The target is an acylphosphatase from Oxalobacteraceae, a small enzyme that hydrolyses acyl phosphates. The site is mostly loops, one rich in glycine, bordered by a helix and strands. The binder is a nanobody of 116 residues.

Target: MAKLLVITGLVQGVGYRASFEAQARALRLSGWVRNRRDGSVQALVRGEPDALEKIVAWSRRGPAAAVVSEVTVTEADDASVPENRFDVRPTA

Starting nanobody: QVQLVESGGGLVQPGGRLRLSCAASGFTSGDYAVQWYRQSPGTERELVAAISPGGDYIDYGDSVKGRFTISRDNAKTTVYLEMNSLKPEDTATYYCSAGRRRVKYWGRGTQVTVSS

This is the structural model for those sequences.
Amino acid sequence: MAKLLVITGLVQGVGYRASFEAQARALRLSGWVRNRRDGSVQALVRGEPDALEKIVAWSRRGPAAAVVSEVTVTEADDASVPENRFDVRPTA
Amino acid sequence: QVQLVESGGGLVQPGGRLRLSCAASGFTSGDYAVQWYRQSPGTERELVAAISPGGDYIDYGDSVKGRFTISRDNAKTTVYLEMNSLKPEDTATYYCSAGRRRVKYWGRGTQVTVSS
């Protein structure tokens, strides 16, 4: 199962991606996280439903310096997600 | 009581440089993250640079990386954007945004125009 998250707010320049990566790895999720040009953060996560639920909940809080306005979650095709790895990708 | 005031915009030739300031009042020293955004008429607002409260996390938009530098002086509650090698496509209104405790604030913007 895979989910695409779009996170808006004051979420760049606050350690959001690094913290997201740490959470994803601790939950044994595969996928990636990246900054978007509009200031948002985008993530694609694949794993067990309970782990996905946990990272979505965490994403609404973020690290202490973040100001998260909204997290939009959509279902995603898990065939496009590399297994057993989590990457921080370049801005797109 | 929180206010953000941008300054330092103006008209500059291609290849030139400017330094923008985002002066904050109503924040405690060093307790806020800052982002610079820009927008041209007919385009979406884009993130230019971002800096954490302690200065230990910095992000740049791809189109400005290597040319712009964000920094902060917490004693003056001011964040700077040093813009080098300016191009006509950098022409925009530049806004700073800052936040803490789940509240986000915006400045009024400062115009940067890069033209011959």
């Amino acid at each position: 199962m895979a989910k695409l998250l779009v996170i808006t707010g004051l979420v760049q320049g606050v350690g959001y991606r690094a913290s997201f990566e740490a959470q994803a790895r601790a939950l044994r999720l595969s996928g990636w996280v990246r900054n978007r040009r509009d200031g948002s953060v985008q993530a694609l996560v694949r794993g067990e439903p309970d782990a996905l639920e946990k990272i979505v909940a965490w994403s609404r809080r973020g690290p202490a310096a973040a100001v998260v306005s909204e997290v939009t979650v959509t279902e995603a095709d898990d065939a496009s997600v590399p297994e057993n790895r989590f990457d921080v990708r370049p801005t797109a | 009581q929180v206010q953000l005031v941008e300054s330092g915009g103006g008209l500059v030739q291609p290849g030139g440089r400017l330094r923008l300031s985002c002066a904050a009042s109503g924040f405690t020293s060093g307790d806020y993250a800052v982002q610079w955004y820009r927008q041209s008429p007919g385009t979406e607002r884009e993130l230019v640079a971002a800096i954490s409260p302690g200065g230990d996390y910095i992000d740049y938009g791809d189109s400005v990386k290597g040319r712009f530098t964000i920094s902060r002086d917490n004693a003056k509650t001011t964040v700077y954007l040093e813009m080098n090698s300016l191009k006509p496509e950098d022409t925009a209104t530049y806004y700073c945004s800052a936040g803490r405790r789940r509240v986000k604030y915006w400045g009024r913007g400062t115009q940067v125009t890069v033209s011959s």

Numbering runs sequentially along each chain, without an antibody scheme. Every structure and binding outcome here comes from computation, not measurement. Each variant is built on the best design so far, the working design, and compared with it. All substitutions are in the binder.

## G99I and K104N

In CDR3, G99 grazes target L10 and V67, and K104 rests against L10. With G99I and K104N, does the variant match, exceed or fall short of the starting design?

It falls far short in predicted binding, and no reliable pose emerges. Isoleucine may crowd the loop, or asparagine may cover the leucine poorly.

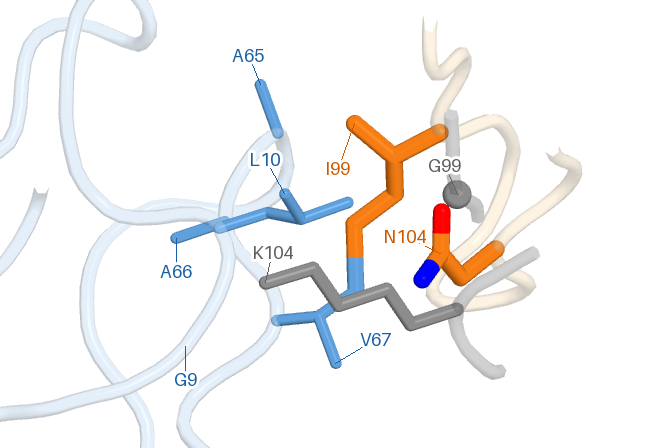
G99I and K104N near target L10 and V67, with old side chains gray, new ones orange and target residues blue. The close-ups each come from a single predicted structure, whose polar contacts are dashed; the discussion ignores those that don't recur across predictions.

## D59N and R102S

D59, in CDR2, forms a salt bridge with target R17 and hydrogen bonds with target N35 and the G13 backbone. R102, in CDR3, lies against target R61 and bonds to its backbone. Should we expect D59N with R102S to leave binding intact?

Predicted binding changes greatly, for the worse, with no dependable pose. Asparagine keeps aspartate's shape but lacks its charge, so the lost salt bridge is a plausible cause.

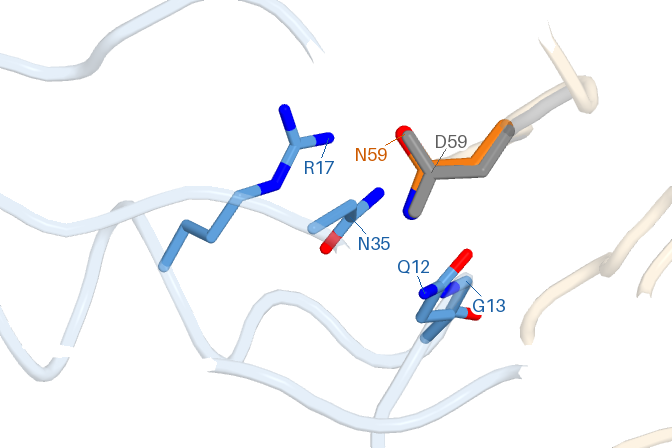
D59N, overlaid on the earlier pose, with target G13, R17 and N35.

## Y57M and A98M

Y57, in CDR2, lies across target G13, V14 and G15, while A98, in CDR3, brushes L10. Do Y57M and A98M improve recognition?

No, predicted recognition worsens sharply, and the placement becomes uncertain. Glycines leave the backbone exposed, a surface that a flat ring may cover better than flexible methionine.

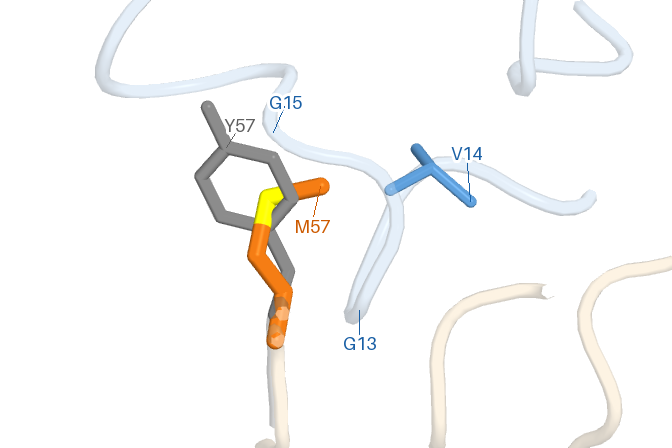
Y57M beside target G13, V14 and G15.

## D31Y and I58T

Neither D31 in CDR1 nor I58 in CDR2 touches the target steadily. Following D31Y and I58T, how does the binder compare?

It is predicted to bind far worse and finds no convincing pose. The contacts do not explain this.

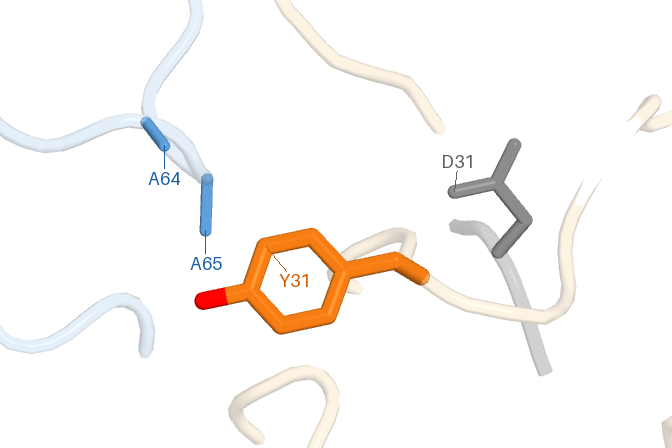
D31Y near target A64 and A65.

## A33M and K104W

A33, in CDR1, lightly touches target L10, V14 and A65, and K104 rests on L10. Would A33M with K104W hold the target more firmly?

No, the modelled hold is much weaker, with no trustworthy pose. Both side chains grow, and there may be too little room around L10.

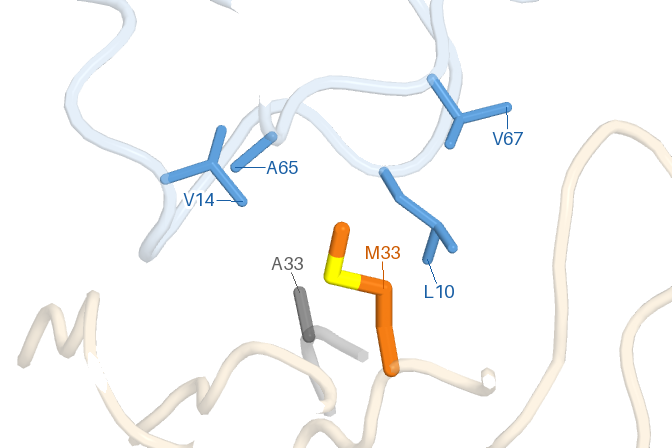
A33M among target L10, V14, A65 and V67.

## Y57R and G99I

Y57 covers target G13 to G15, and G99 skims L10 and V67. Do Y57R and G99I preserve the working design's binding, raise it or lower it?

They lower it steeply in the prediction, leaving the pose unresolved. Both positions have now been changed in other losing pairs, so either the missing ring or the added bulk could be responsible.

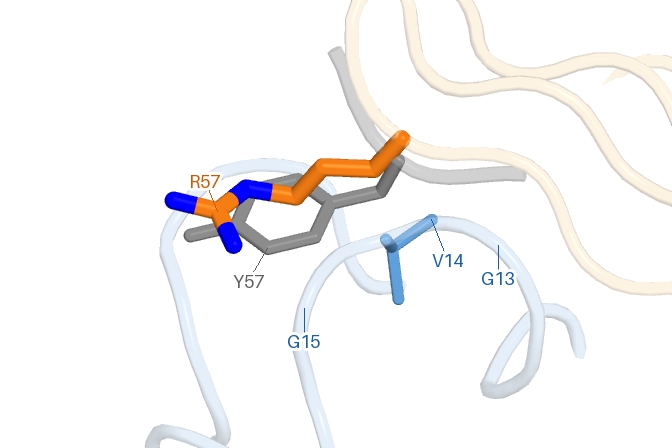
Y57R, overlaid on the earlier pose, with target G13, V14 and G15.

## S52R and S97T

S52, in CDR2, shares a backbone-to-backbone hydrogen bond with target G13, and S97, in CDR3, just reaches L10. Should we expect S52R and S97T to alter binding?

Yes, the computed result is far worse, without a credible pose. Arginine can make the same backbone bond, but its long side chain may fit badly so near the target.

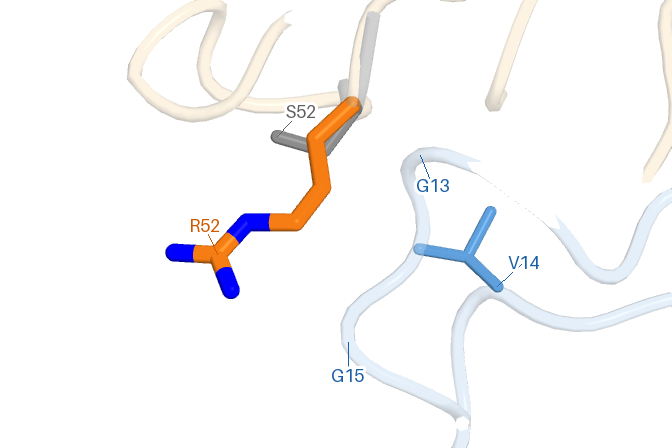
S52R beside target G13, V14 and G15.

## A33K and R102I

A33 sits at the edge of target L10, V14 and A65, and R102 bonds to the backbone of target R61. Does A33K with R102I bring better recognition?

No, predicted recognition drops heavily, and no clear pose remains. Lysine may force a long, charged side chain among nonpolar neighbours, though isoleucine could also contribute.

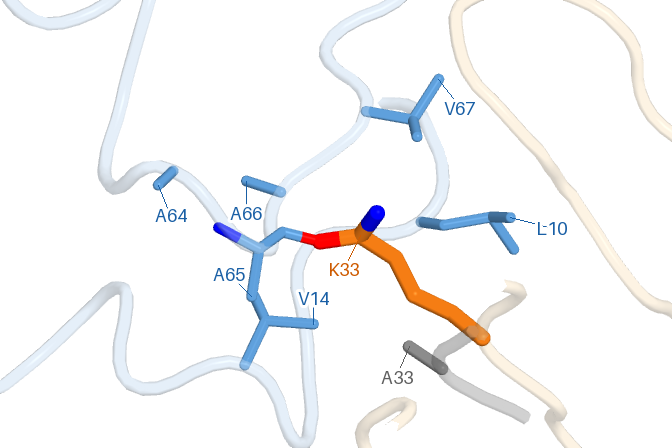
A33K among target L10, V14, A65 and V67.

## Y57Q and D59W

Y57 lies on the target's glycine-rich loop, and D59 links target G13, R17 and N35. After Y57Q and D59W, where does the binder stand?

Far below the working design in predicted binding, with no settled pose. Glutamine offers no ring, and tryptophan puts uncharged bulk into a polar network, so both are plausible liabilities.

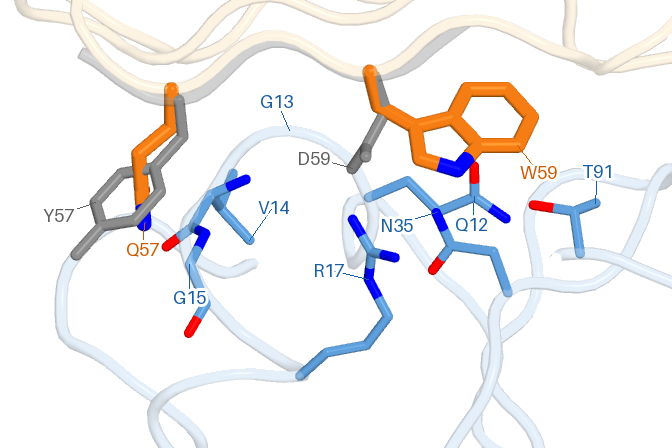
Y57Q and D59W, overlaid on the earlier pose, with target G13 to G15, R17 and N35.

## A50L and S52I

In CDR2, A50 grazes target Q12 and G13, and S52 bonds to the G13 backbone. Would A50L and S52I tighten the grip?

No, the predicted grip is far looser and the pose doubtful. Larger, branched side chains may keep the two backbones from meeting.

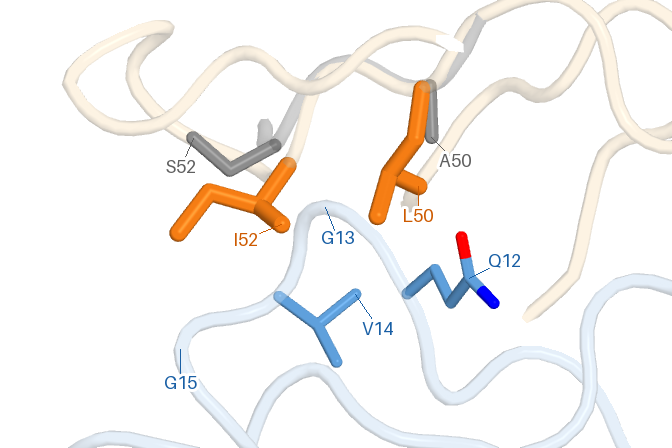
A50L and S52I, overlaid on the earlier pose, with target Q12 to G15.

## R102K and K104V

R102 contacts target R61, and K104 leans on L10. With R102K and K104V, does binding equal, surpass or trail the working design's?

It surpasses it by a wide predicted margin, and this variant becomes the working design. V104 packs against both target L10 and V67, while K102 gives up R61 and only brushes V67, so the R61 bond appears dispensable. Compact, nonpolar valine plausibly suits this patch better than lysine, asparagine or tryptophan, though neither substitution is tested alone.

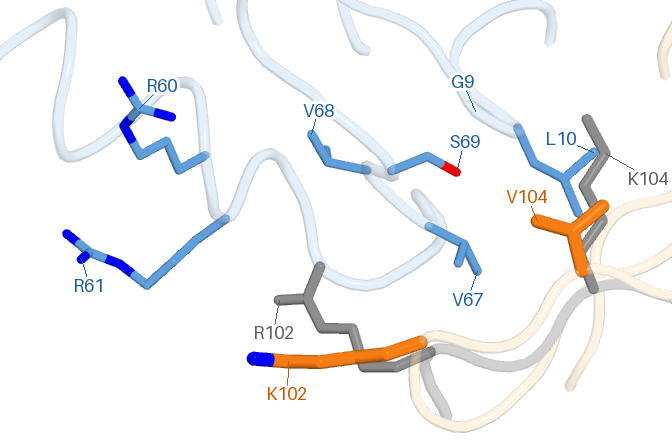
R102K and K104V with target L10, R61 and V67.

## Q35R and R100M

The binder's Q35, in CDR1, rests on target L10 and hydrogen-bonds to the Q12 backbone. R100, in CDR3, skims V67. Should we expect binding to survive Q35R and R100M unchanged?

No, predicted binding deteriorates badly, and the pose is unreliable. Arginine is longer than glutamine and charged, so it may neither fit beside L10 nor reproduce the bond.

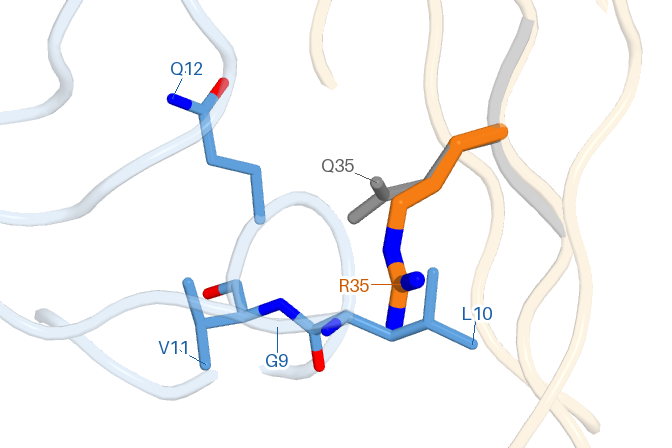
Q35R, overlaid on the earlier pose, with target L10, V11 and Q12.

## S52Y and D59H

S52 and D59 both bond to target G13, and D59 also engages target R17 and N35. Do S52Y and D59H sharpen recognition?

No, recognition is predicted to be much poorer, with no secure pose. Histidine cannot offer R17 a negative charge, and tyrosine may crowd the loop.

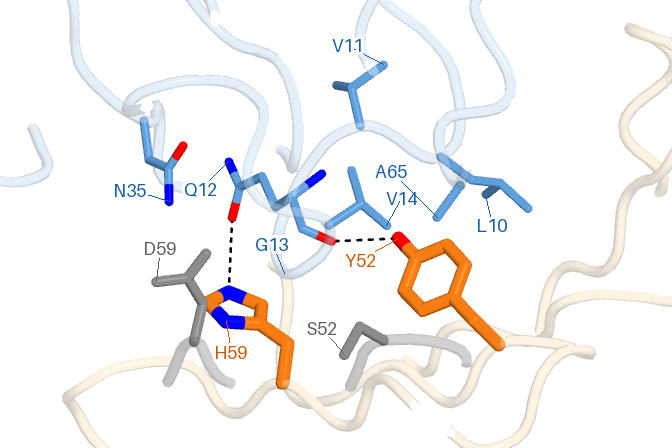
S52Y and D59H with target G13, V14 and N35.

## V34A and V103S

V34, in CDR1, has no steady target contact, and V103, in CDR3, lightly touches target V67. Following V34A and V103S, how does the binder compare?

It binds better in the prediction, and both substitutions join the working design. A34 still has no lasting contact and S103 still grazes V67, so the contacts leave the gain unexplained.

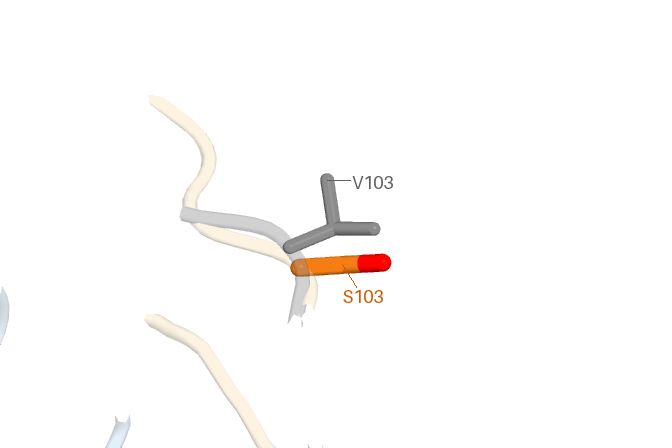
V103S, with no target residue close enough to draw.

## S52H and Y57D

S52 bonds to the backbone of target G13, and Y57 spans G13 to G15. Would S52H with Y57D hold on more firmly?

No, far less firmly, according to the prediction. H52 keeps the backbone bond and adds packing on target V14 and A65. D57 touches G13 and bonds to the G15 backbone but leaves V14. The new contacts may not compensate for losing the ring, or histidine's bulk may carry its own cost.

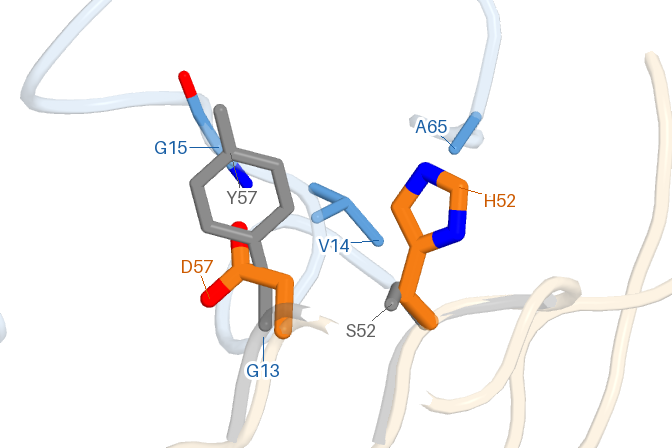
S52H and Y57D with target G13 to G15 and A65.

## D59Y and R100Q

D59 ties together target G13, R17 and N35, while R100 brushes V67. Do D59Y and R100Q maintain, strengthen or weaken binding?

They weaken predicted binding greatly. Y59 trades all of aspartate's contacts for a hydrogen bond to target T91, and binder A50 loses the packing it now has on Q12. Q100 still brushes V67, which points to the dismantled polar network as the likelier cause.

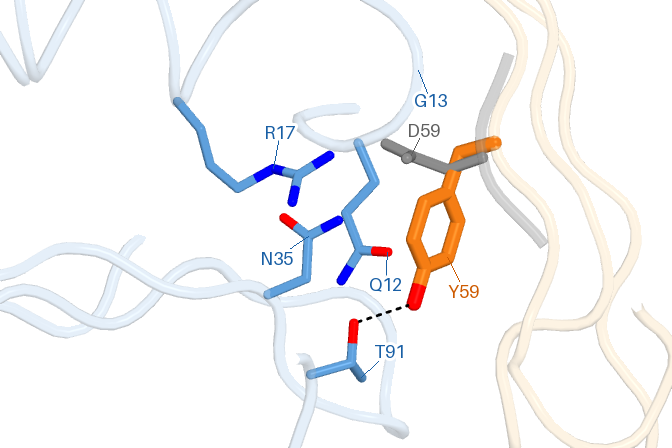
D59Y with target G13, R17, N35 and T91.

## P53Y and D59S

P53, in CDR2, sits against target A65, and D59 pairs with target R17. Should we expect P53Y and D59S to shift binding?

Yes, markedly for the worse in the model, with no believable pose. Serine is short and uncharged, and removing proline may also loosen the loop.

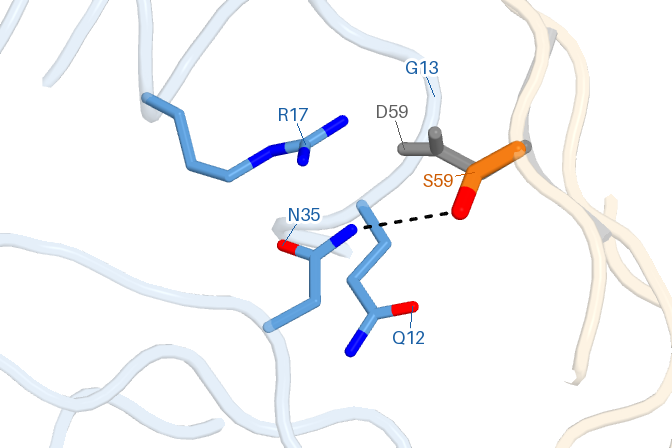
D59S with target G13, R17 and N35.

## G54R and G55A

G54 and G55, in CDR2, make no consistent target contact. Do G54R and G55A improve recognition?

Yes, predicted recognition improves, and the working design takes both. Neither new residue touches the target steadily. Replacing glycines might stiffen the loop that presents S52, Y57 and D59, but the contacts do not establish this.

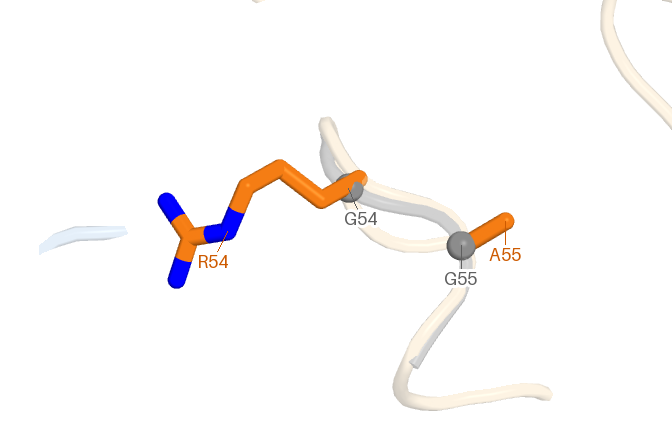
G54R and G55A, with no target residue close enough to draw.

## A34M and Y57V

A34 has no steady target contact, while Y57 covers target G13, V14 and G15. Following A34M and Y57V, how does the binder fare?

Its predicted binding is far worse. M34 gains no steady contact, V57 reaches G13 and G15 but misses V14, and binder A33 loses the packing it now has on L10. Valine may be too short to replace the ring, and methionine may disturb its neighbour.

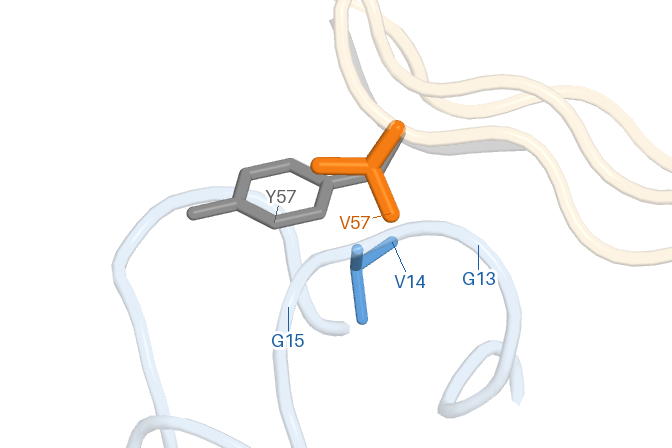
Y57V beside target G13, V14 and G15.

## What this target wants

The best design carries V34A, G54R, G55A, R102K, V103S and K104V. It is predicted to bind far better than the start, with a confidently modelled interface.

Final nanobody: QVQLVESGGGLVQPGGRLRLSCAASGFTSGDYAAQWYRQSPGTERELVAAISPRADYIDYGDSVKGRFTISRDNAKTTVYLEMNSLKPEDTATYYCSAGRRKSVYWGRGTQVTVSS

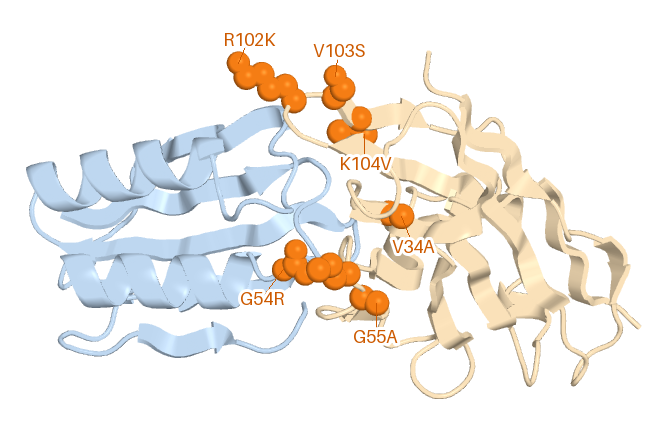
The final complex, with the target pale blue, the binder pale orange and the side chains changed from the start as orange spheres.

The predictions favor a close fit of CDR2 to the target's glycine-rich loop: small S52 with its backbone bonded to G13, aromatic Y57 across G13 to G15, and acidic D59 engaging G13, R17 and N35. Beside them, binder A50 packs on target Q12 and P53 on A65.

Around target L10, they favor modest side chains: A33, Q35 with its bond to the Q12 backbone, and compact, nonpolar V104, which also reaches V67. The framework contributes too, as E46 forms a salt bridge with target R37, and L47 bonds to the R37 backbone and packs on Q12 and G39.

They disfavor removing the charge at binder position 59 or the ring at 57, and adding bulk at 33, 35, 50, 52 or 99. Every substitution comes in a pair, so these preferences are inferences, best supported where a position is varied repeatedly.